The target is NEQ179: MDINEIRRHVMEGKAVIGTNKTLKLLKLGQLSAVVLAKNVPDYIKEDIEYYAKLSNIPVIQVDLFNDELGAALKKRFKVSVVGILK

The starting antibody Fv, numbered sequentially along each chain: VH: EVQLQQSGPGLVKPSQTLSLTCAISGDSVNTAFVRWNWIRQSPSRGLEWLGRTIYLFYWINDYAVSVKSRITINPDTSKNQFSLQLNSVTPEDTAVYYCARDGTRDILGEGKKPKFVWGQGTMVTVSS VL: QAVVTQPASVSGSPGQSITISCTGTSSSDIQYGELSWYQQHPGKAPKLIIYEYSKRPSGISYRFSGSKSGNTASLTISGLQAEDEANYYCSSRSSNMSFGGGTKVTVL

Modelled complex:
């Protein structure tokens, strides 16, 4: 999965943005992937990786800081976590 | 091999604009996900990041708070370079100025380590 | 903006190991961001020697190692050599970079 594919999912409303929303849907088995910024806090990364392993879905950490990931997704705010919907 | 070659005047009068250019070889300024930085160094202030430009489907700039009102960084794809303009300089802007490349050519970064390449440095003195 | 502090100087004899500390003023700045180490010889541009707390770029000697514990990152130079005499800077970053004040390493 590349950044163009991630952007497309976000723009089509086929993604959720934010740690809490992503964790909630991840625990409910409603995600197909999770995307993390380079500087996501370790405790968030560990939580995401734990539940993603239970759901057998990929966790993709990109080489973009959260302000850069936000900008690449055309958001006016920093983005640390993106959940890709099934 | 990526190399950065700086150019620009070494002496600038107070209140004028400092302008520097960083020419790139071995890479393109519009390589996606690569950060093009300006950093300066002085004995009194040490190393100080000034800002960067990055291409993420469009050009995105970020500047240090201390210079944000006076600084512009511009990429130029036709000349394969990026520039620094710092307006209204004072003697406190006297420093060695560096351009620097940061990042990989891969959004994941896992197949290649970050490459932080520095230009040779340009001593800029702000004096009457 | 993360602010990091370093000792002004550290010295050691050839063959010894030395450690340079880099401490954040906020615990979140060292634990959640990227931290890098740069070496600078007089008259030259800085050079990246450690990134992401402990990773070495290609071409950097295994004598350089980095670690993090709590709010402190450390650069260790083992087997100290005369050529290691330089200034060393830590940098905490996201899109913005913050540099420590630098540590002069002297080889006795």
């Amino acid at each position: 999965m590349d950044i163009n594919e991630i952007r497309r999912h976000v723009m089509e409303g086929k993604a959720v943005i934010g740690t809490n929303k992503t964790l909630k849907l991840l625990k409910l088995g409603q995600l197909s992937a999770v995307v993390l910024a380079k500087n996501v806090p370790d405790y968030i990364k560990e939580d995401i990786e734990y539940y993603a392993k239970l759901s057998n879905i990929p966790v993709i950490q990109v080489d973009l800081f959260n302000d850069e990931l936000g900008a690449a997704l055309k958001k006016r705010f920093k983005v640390s976590v993106v959940g890709i919907l099934k | 091999e990526v190399q950065l070659q700086q150019s620009g005047p070494g002496l600038v009068k107070p209140s004028q604009t400092l302008s520097l250019t960083c020419a790139i070889s071995g890479d393109s300024v519009n390589t996606a996900f690569v950060r093009w930085n300006w950093i300066r160094q002085s004995p009194s202030r040490g190393l100080e990041w000034l800002g960067r430009t990055i291409y993420l489907f469009y050009w995105i700039n970020d500047y240090a708070v201390s210079v944000k009102s006076r600084i512009t960084i511009n990429p130029d794809t036709s000349k394969n370079q990026f520039s620094l303009q710092l307006n209204s300089v004072t003697p406190e802007d006297t420093a060695v100025y560096y351009c620097a490349r940061d990042g990989t050519r891969d959004i994941l970064g896992e197949g290649k380590k970050p490459k932080f390449v520095w230009g040779q440095g340009t001593m800029v003195t702000v004096s009457s | 903006q993360a602010v990091v502090t370093q000792p002004a100087s550290v010295s050691g004899s050839p063959g010894q190991s030395i450690t340079i500390s880099c401490t954040g003023t906020s615990s979140s700045d060292i634990q959640y961001g990227e931290l890098s180490w740069y070496q600078q010889h007089p008259g030259k541009a800085p050079k990246l020697i450690i990134y992401e707390y402990s990773k070495r770029p290609s071409g950097i000697s295994y004598r350089f190692s980095g670690s993090k514990s709590g709010n402190t990152a450390s650069l260790t130079i083992s087997g100290l050599q005369a050529e290691d005499e330089a200034n060393y800077y830590c940098s905490s970053r996201s899109s913005n970079m913050s540099f420590g004040g630098g540590t002069k390493v002297t080889v006795l």

All structures and outcomes here come from computation, not from experiment.

Q: Claim: the heavy-chain T104H candidate and the starting baseline are predicted to bind about equally. True or false?

A: True. Thr104 in CDR-H3 only grazes target Asp63, whereas histidine hydrogen-bonds to that residue's backbone and packs against it and Leu64. Losses elsewhere may cancel the gain, including the salt bridge from heavy-chain Arg52 to target Asp67. The baseline stays.

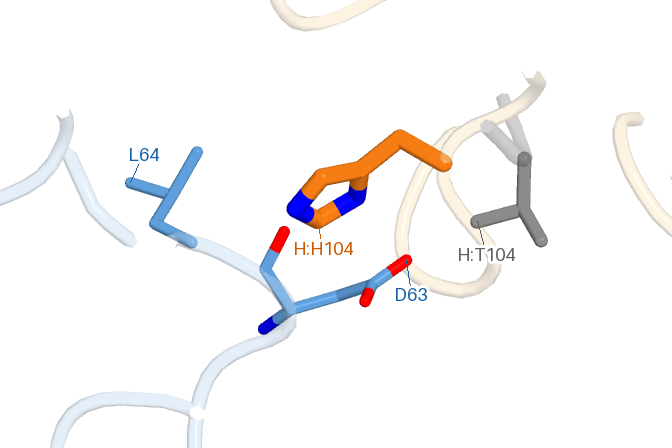
Heavy-chain T104H beside target Asp63 and Leu64, with the old side chain gray, the new one orange and target residues blue. Throughout, dashed lines are the polar contacts of just the one model drawn; some don't hold up in repeat predictions, and the text doesn't count them.

Q: For predicted binding, is light-chain S94N an upgrade or a downgrade?

A: An upgrade. Ser94 in CDR-L3 hardly reaches target Asn39 and Phe65. The longer asparagine hydrogen-bonds to Asn39, a pairing of amides that probably explains the benefit. Light-chain Glu34 and Ser95 also settle against target Phe65. This candidate becomes the baseline.

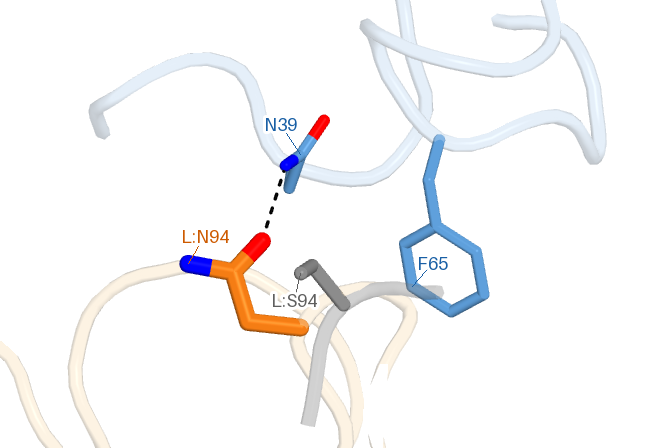
Light-chain S94N with target Asn39 and Phe65.

Q: Does heavy-chain Y58F leave the modelled affinity intact?

A: Yes. This CDR-H2 ring still rests on target Ala71, although removing its hydroxyl ends the hydrogen bond to that residue's backbone. The bond apparently adds little. The change is not kept.

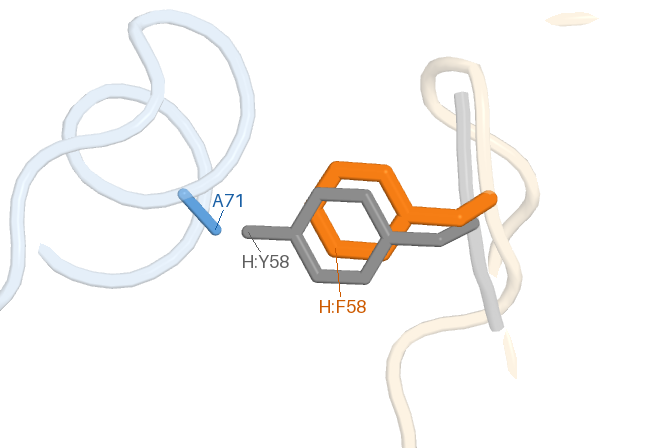
Heavy-chain Y58F with target Ala71.

Q: Claim: a candidate with heavy-chain F33H and G109R is expected to bind about as well as the baseline. True or false?

A: True. In CDR-H1, histidine covers target Ile3 and Leu64 as phenylalanine does, suggesting that either flat ring fits. In CDR-H3, Gly109 brushes target Asp63, while arginine finds no lasting partner. Neither change is kept.

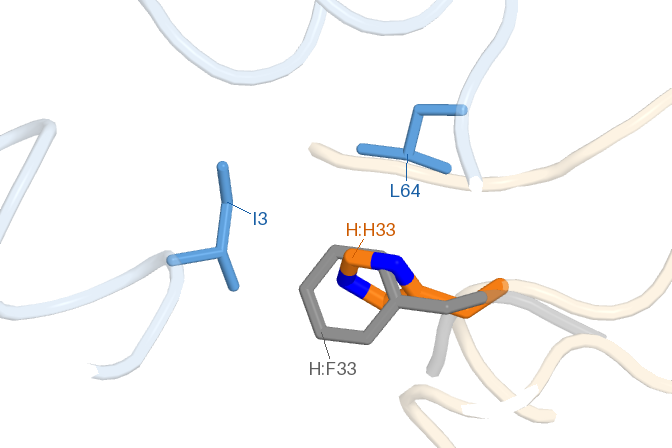
Heavy-chain F33H with target Ile3 and Leu64.

Q: Is light-chain Y32R an upgrade or a downgrade for computed binding?

A: Neither; a sideways move. Arginine preserves this CDR-L1 position's packing against target Pro41 and adds a hydrogen bond to the Asn39 backbone. Meanwhile, heavy-chain Ile107 loses its packing with target Ile3 and Val62 and its backbone bond to Asp63, perhaps offsetting the gain. Tyrosine stays.

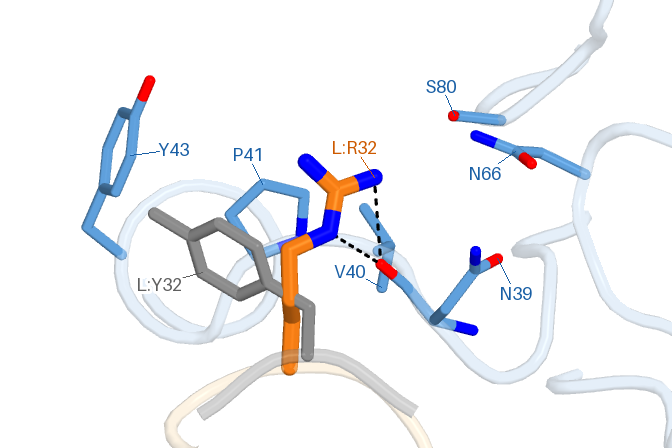
Light-chain Y32R with target Asn39, Pro41 and their neighbours.

Q: Do heavy-chain G109K and light-chain R93I together leave predicted affinity intact?

A: No, predicted affinity drops sharply. Lys109 makes no stable contact where glycine skims target Asp63, and Ile93 in CDR-L3 lies against target Phe65 as arginine does. However, the antibody shifts. Heavy-chain Arg35 loses its bond to the target Asp63 backbone and heavy-chain Arg52 its salt bridge to Glu68, although heavy-chain Arg105 picks up both partners. The earlier tolerance of a positive residue at heavy-chain 109 casts suspicion on R93I, without isolating it. Both changes are dropped.

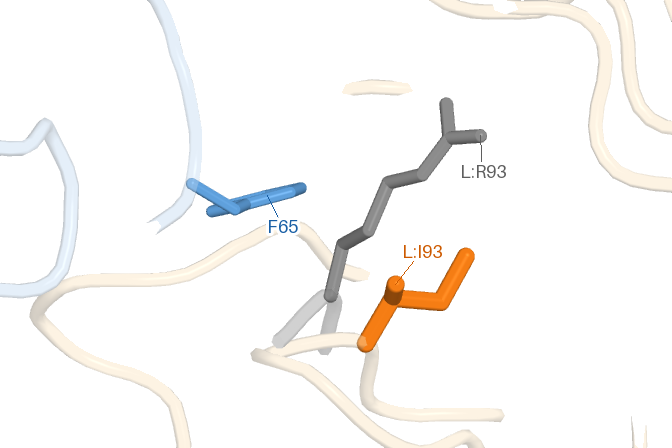
Light-chain R93I with target Phe65.

Q: Claim: the heavy-chain G103Y candidate and the baseline bind about equally in the model. True or false?

A: False; the candidate is predicted to bind worse. Either residue makes only glancing contact with target Asp63, but nearby heavy-chain Ile107 loses its backbone bond to Asp63, and both it and heavy-chain Phe57 leave target Ile3. Similar Ile107 losses are tolerated with light-chain Y32R, so they are an incomplete explanation. CDR-H3 may need the small, flexible glycine, which stays.

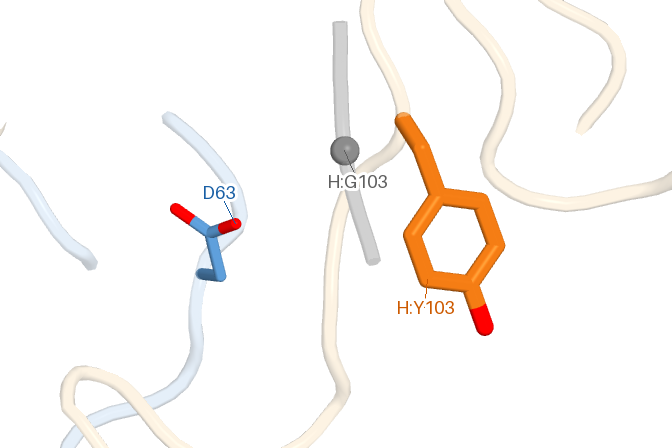
Heavy-chain G103Y with target Asp63.

Q: For predicted binding, is heavy-chain I60Y plus I107L an upgrade or a downgrade?

A: An upgrade. In CDR-H2, Ile60 contacts target Ala71, while the larger tyrosine spreads across Asp67, Glu68 and Ala71 and hydrogen-bonds to Asp67. A ring with a hydroxyl plausibly suits this acidic helix. In CDR-H3, Leu107 retains isoleucine's contacts with target Ile3 and Val62 and its backbone bond to Asp63, and also reaches Leu64. Heavy-chain Arg52 gains packing against target Glu68. Neither change can be credited alone, and both enter the baseline.

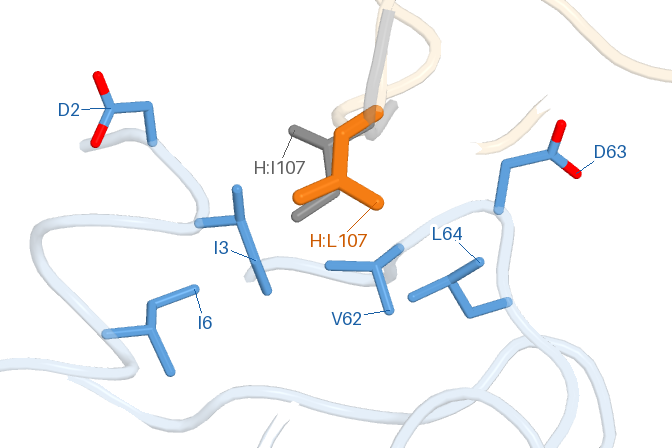
Heavy-chain I107L with target residues including Ile3, Val62, Asp63 and Leu64.

Q: Does modelled affinity survive heavy-chain L108F combined with light-chain R93I?

A: No, modelled affinity falls steeply. Phe108 in CDR-H3 keeps leucine's contact with target Ile60 and adds Val62, while Ile93 still meets target Phe65. Elsewhere, heavy-chain Phe57 leaves target Arg7 and light-chain Ser95 leaves Phe65. R93I now features in two large setbacks, suggesting that arginine's length or charge matters, though the contacts do not show how and it is not tested alone. The baseline stands.

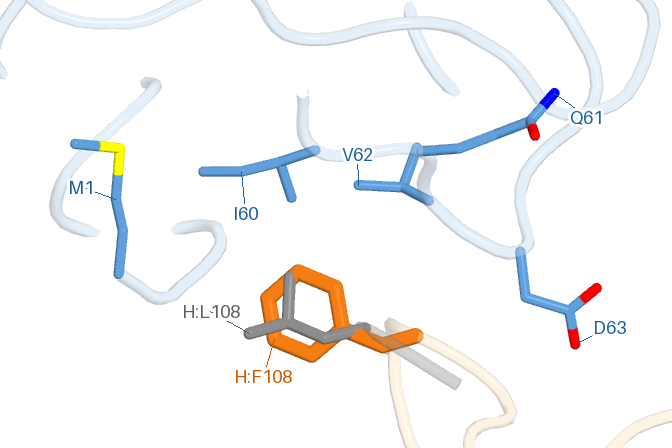
Heavy-chain L108F with target Met1 and Ile60 through Asp63.

Q: Claim: heavy-chain R35N leaves predicted binding about equal to the baseline's. True or false?

A: False; predicted binding is far worse. Arg35 in CDR-H1 forms a salt bridge with target Glu68, hydrogen-bonds to the Asp63 backbone and lies against Phe65 and Glu68. Short, neutral asparagine scarcely reaches Glu68, and heavy-chain Tyr60 loses its bond to target Asp67. A new salt bridge from heavy-chain Arg105 to Glu68 appears to be no substitute. Arg35 stays.

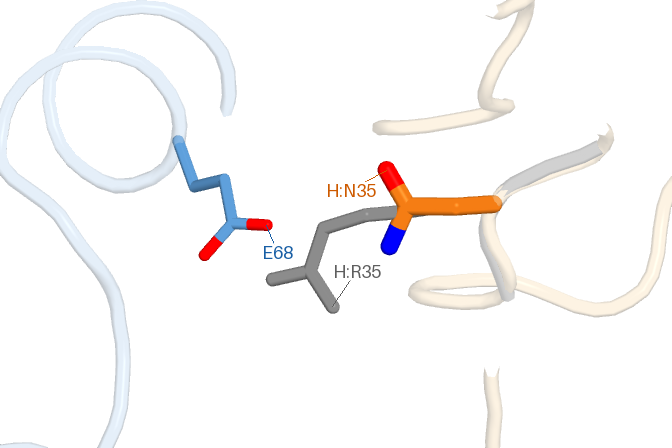
Heavy-chain R35N with target Glu68, the old binder laid onto the new pose.

Q: Is heavy-chain D106L plus L108I an upgrade or a downgrade for computed binding?

A: Neither; a sideways move. In CDR-H3, Asp106 has no consistent partner, and leucine merely skims target Val62 and Asp63. Ile108 gives up leucine's contact with target Ile60. Heavy-chain Leu107 loses some packing while its neighbours Thr104 and Arg105 engage target Asp63, so the loop seems to trade contacts evenly. Neither change is kept.

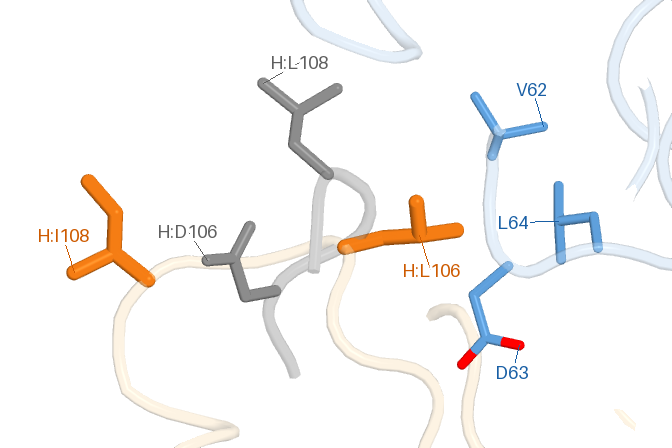
Heavy-chain D106L and L108I with target Val62, Asp63 and Leu64, the old binder laid onto the new pose.

Q: Do heavy-chain R35H and light-chain Y32V leave expected affinity intact?

A: No, expected affinity drops greatly. Histidine replaces Arg35's network with a faint touch on target Glu68, and light-chain Val32 meets target Asn39 instead of Pro41. The pose shifts, and heavy-chain Arg52 loses its salt bridge to Glu68. Given R35N, losing arginine is the likely cause, although Y32V may contribute. Both are discarded.

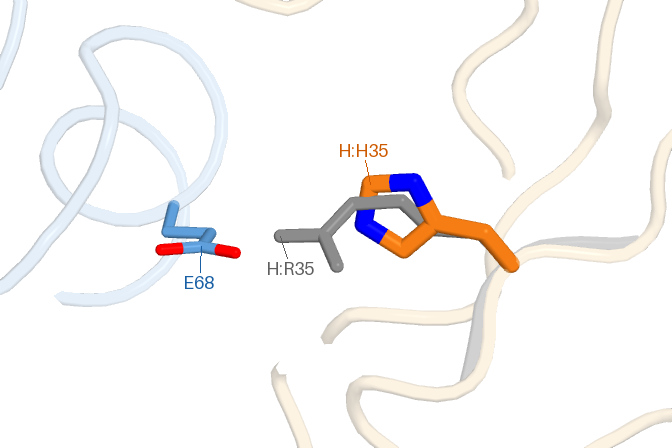
Heavy-chain R35H with target Glu68, the old binder laid onto the new pose.

Q: Claim: a candidate with heavy-chain L108I and light-chain Q31G roughly matches the baseline in predicted binding. True or false?

A: True. This time isoleucine preserves leucine's hydrophobic contact with target Ile60. In CDR-L1, position 31 is only marginally in touch with target Asp42 as either glutamine or glycine, so there is probably little to lose. The baseline is unchanged.

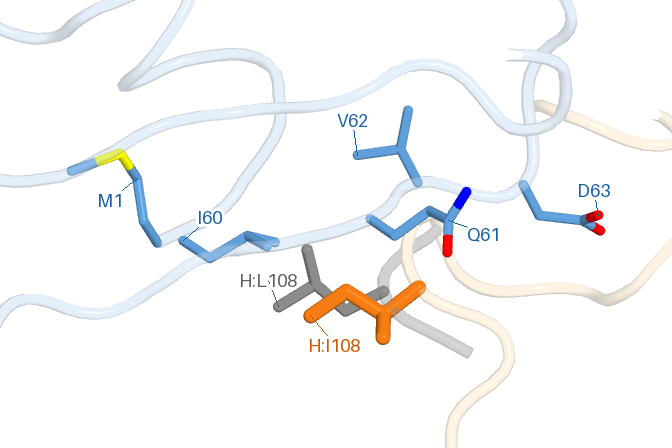
Heavy-chain L108I with target Met1 and Ile60 through Asp63.

Q: For modelled binding, is heavy-chain A32L plus F57D an upgrade or a downgrade?

A: Neither. Position 32 in CDR-H1 has no persistent target contact in either form. In CDR-H2, aspartate abandons Phe57's packing against target Ile3 and Arg7. That packing may be dispensable, or compensated as heavy-chain Ile54 meets target Glu68 and heavy-chain Thr104 hydrogen-bonds to Asp63. The changes are set aside.

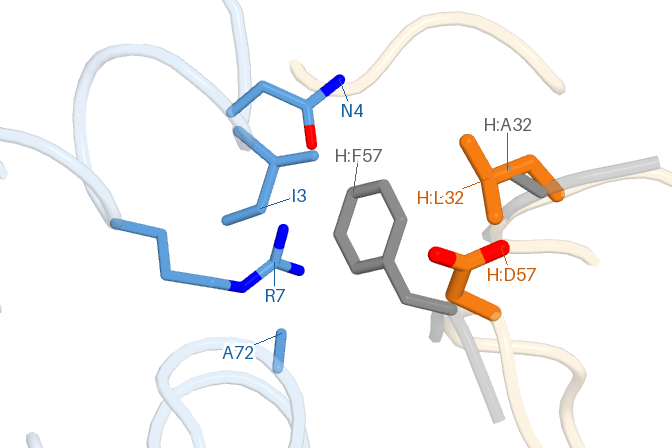
Heavy-chain A32L and F57D with target Ile3, Asn4, Arg7 and Ala72.

Q: Does light-chain N94E leave predicted affinity intact?

A: No, predicted affinity drops. Asn94 packs against and hydrogen-bonds to target Asn39, whereas glutamate only brushes Asn39 and Phe65. A close approach of like charges, light-chain Glu52 and target Asp63, disappears without rescuing the candidate. Serine and glutamate both miss the Asn39 bond and both trail asparagine, which supports a role for that bond. Asn94 stays.

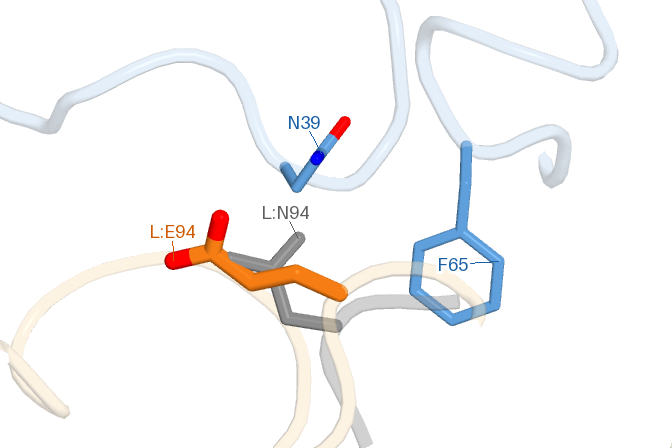
Light-chain N94E with target Asn39 and Phe65.

The best design carries light-chain S94N and heavy-chain I60Y and I107L, and is predicted to bind far better than the start, with a confidently modelled interface: VH: EVQLQQSGPGLVKPSQTLSLTCAISGDSVNTAFVRWNWIRQSPSRGLEWLGRTIYLFYWYNDYAVSVKSRITINPDTSKNQFSLQLNSVTPEDTAVYYCARDGTRDLLGEGKKPKFVWGQGTMVTVSS VL: QAVVTQPASVSGSPGQSITISCTGTSSSDIQYGELSWYQQHPGKAPKLIIYEYSKRPSGISYRFSGSKSGNTASLTISGLQAEDEANYYCSSRNSNMSFGGGTKVTVL

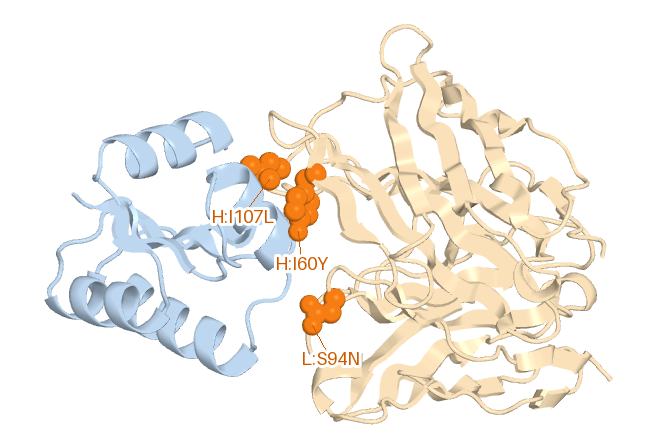
The final complex, with the target pale blue, the binder pale orange and side chains that differ from the start as orange spheres.

Against NEQ179, the predictions favor a binder centred on the target's stretch from Asp63 to Glu68. The clearest requirement is a long, positive arginine at heavy-chain 35, reaching both Glu68 and the Asp63 backbone. Heavy-chain Arg52 pairs with target Asp67 and Glu68 beside it. Tyrosine at heavy-chain 60, over the acidic helix, and leucine at heavy-chain 107, against target Ile3, Val62 and Leu64, are favored as a pair. On the light chain, the predictions favor asparagine at 94 to bond with target Asn39, and probably arginine at 93 beside target Phe65.

They argue against shorter, uncharged replacements for heavy-chain Arg35, a bulky ring at heavy-chain Gly103, glutamate at light-chain 94 and, less certainly, isoleucine at light-chain 93. Heavy-chain 33, 57, 58 and 104 and light-chain 31 appear more forgiving. A new local contact is no guarantee of better predicted binding, especially when established contacts elsewhere are lost.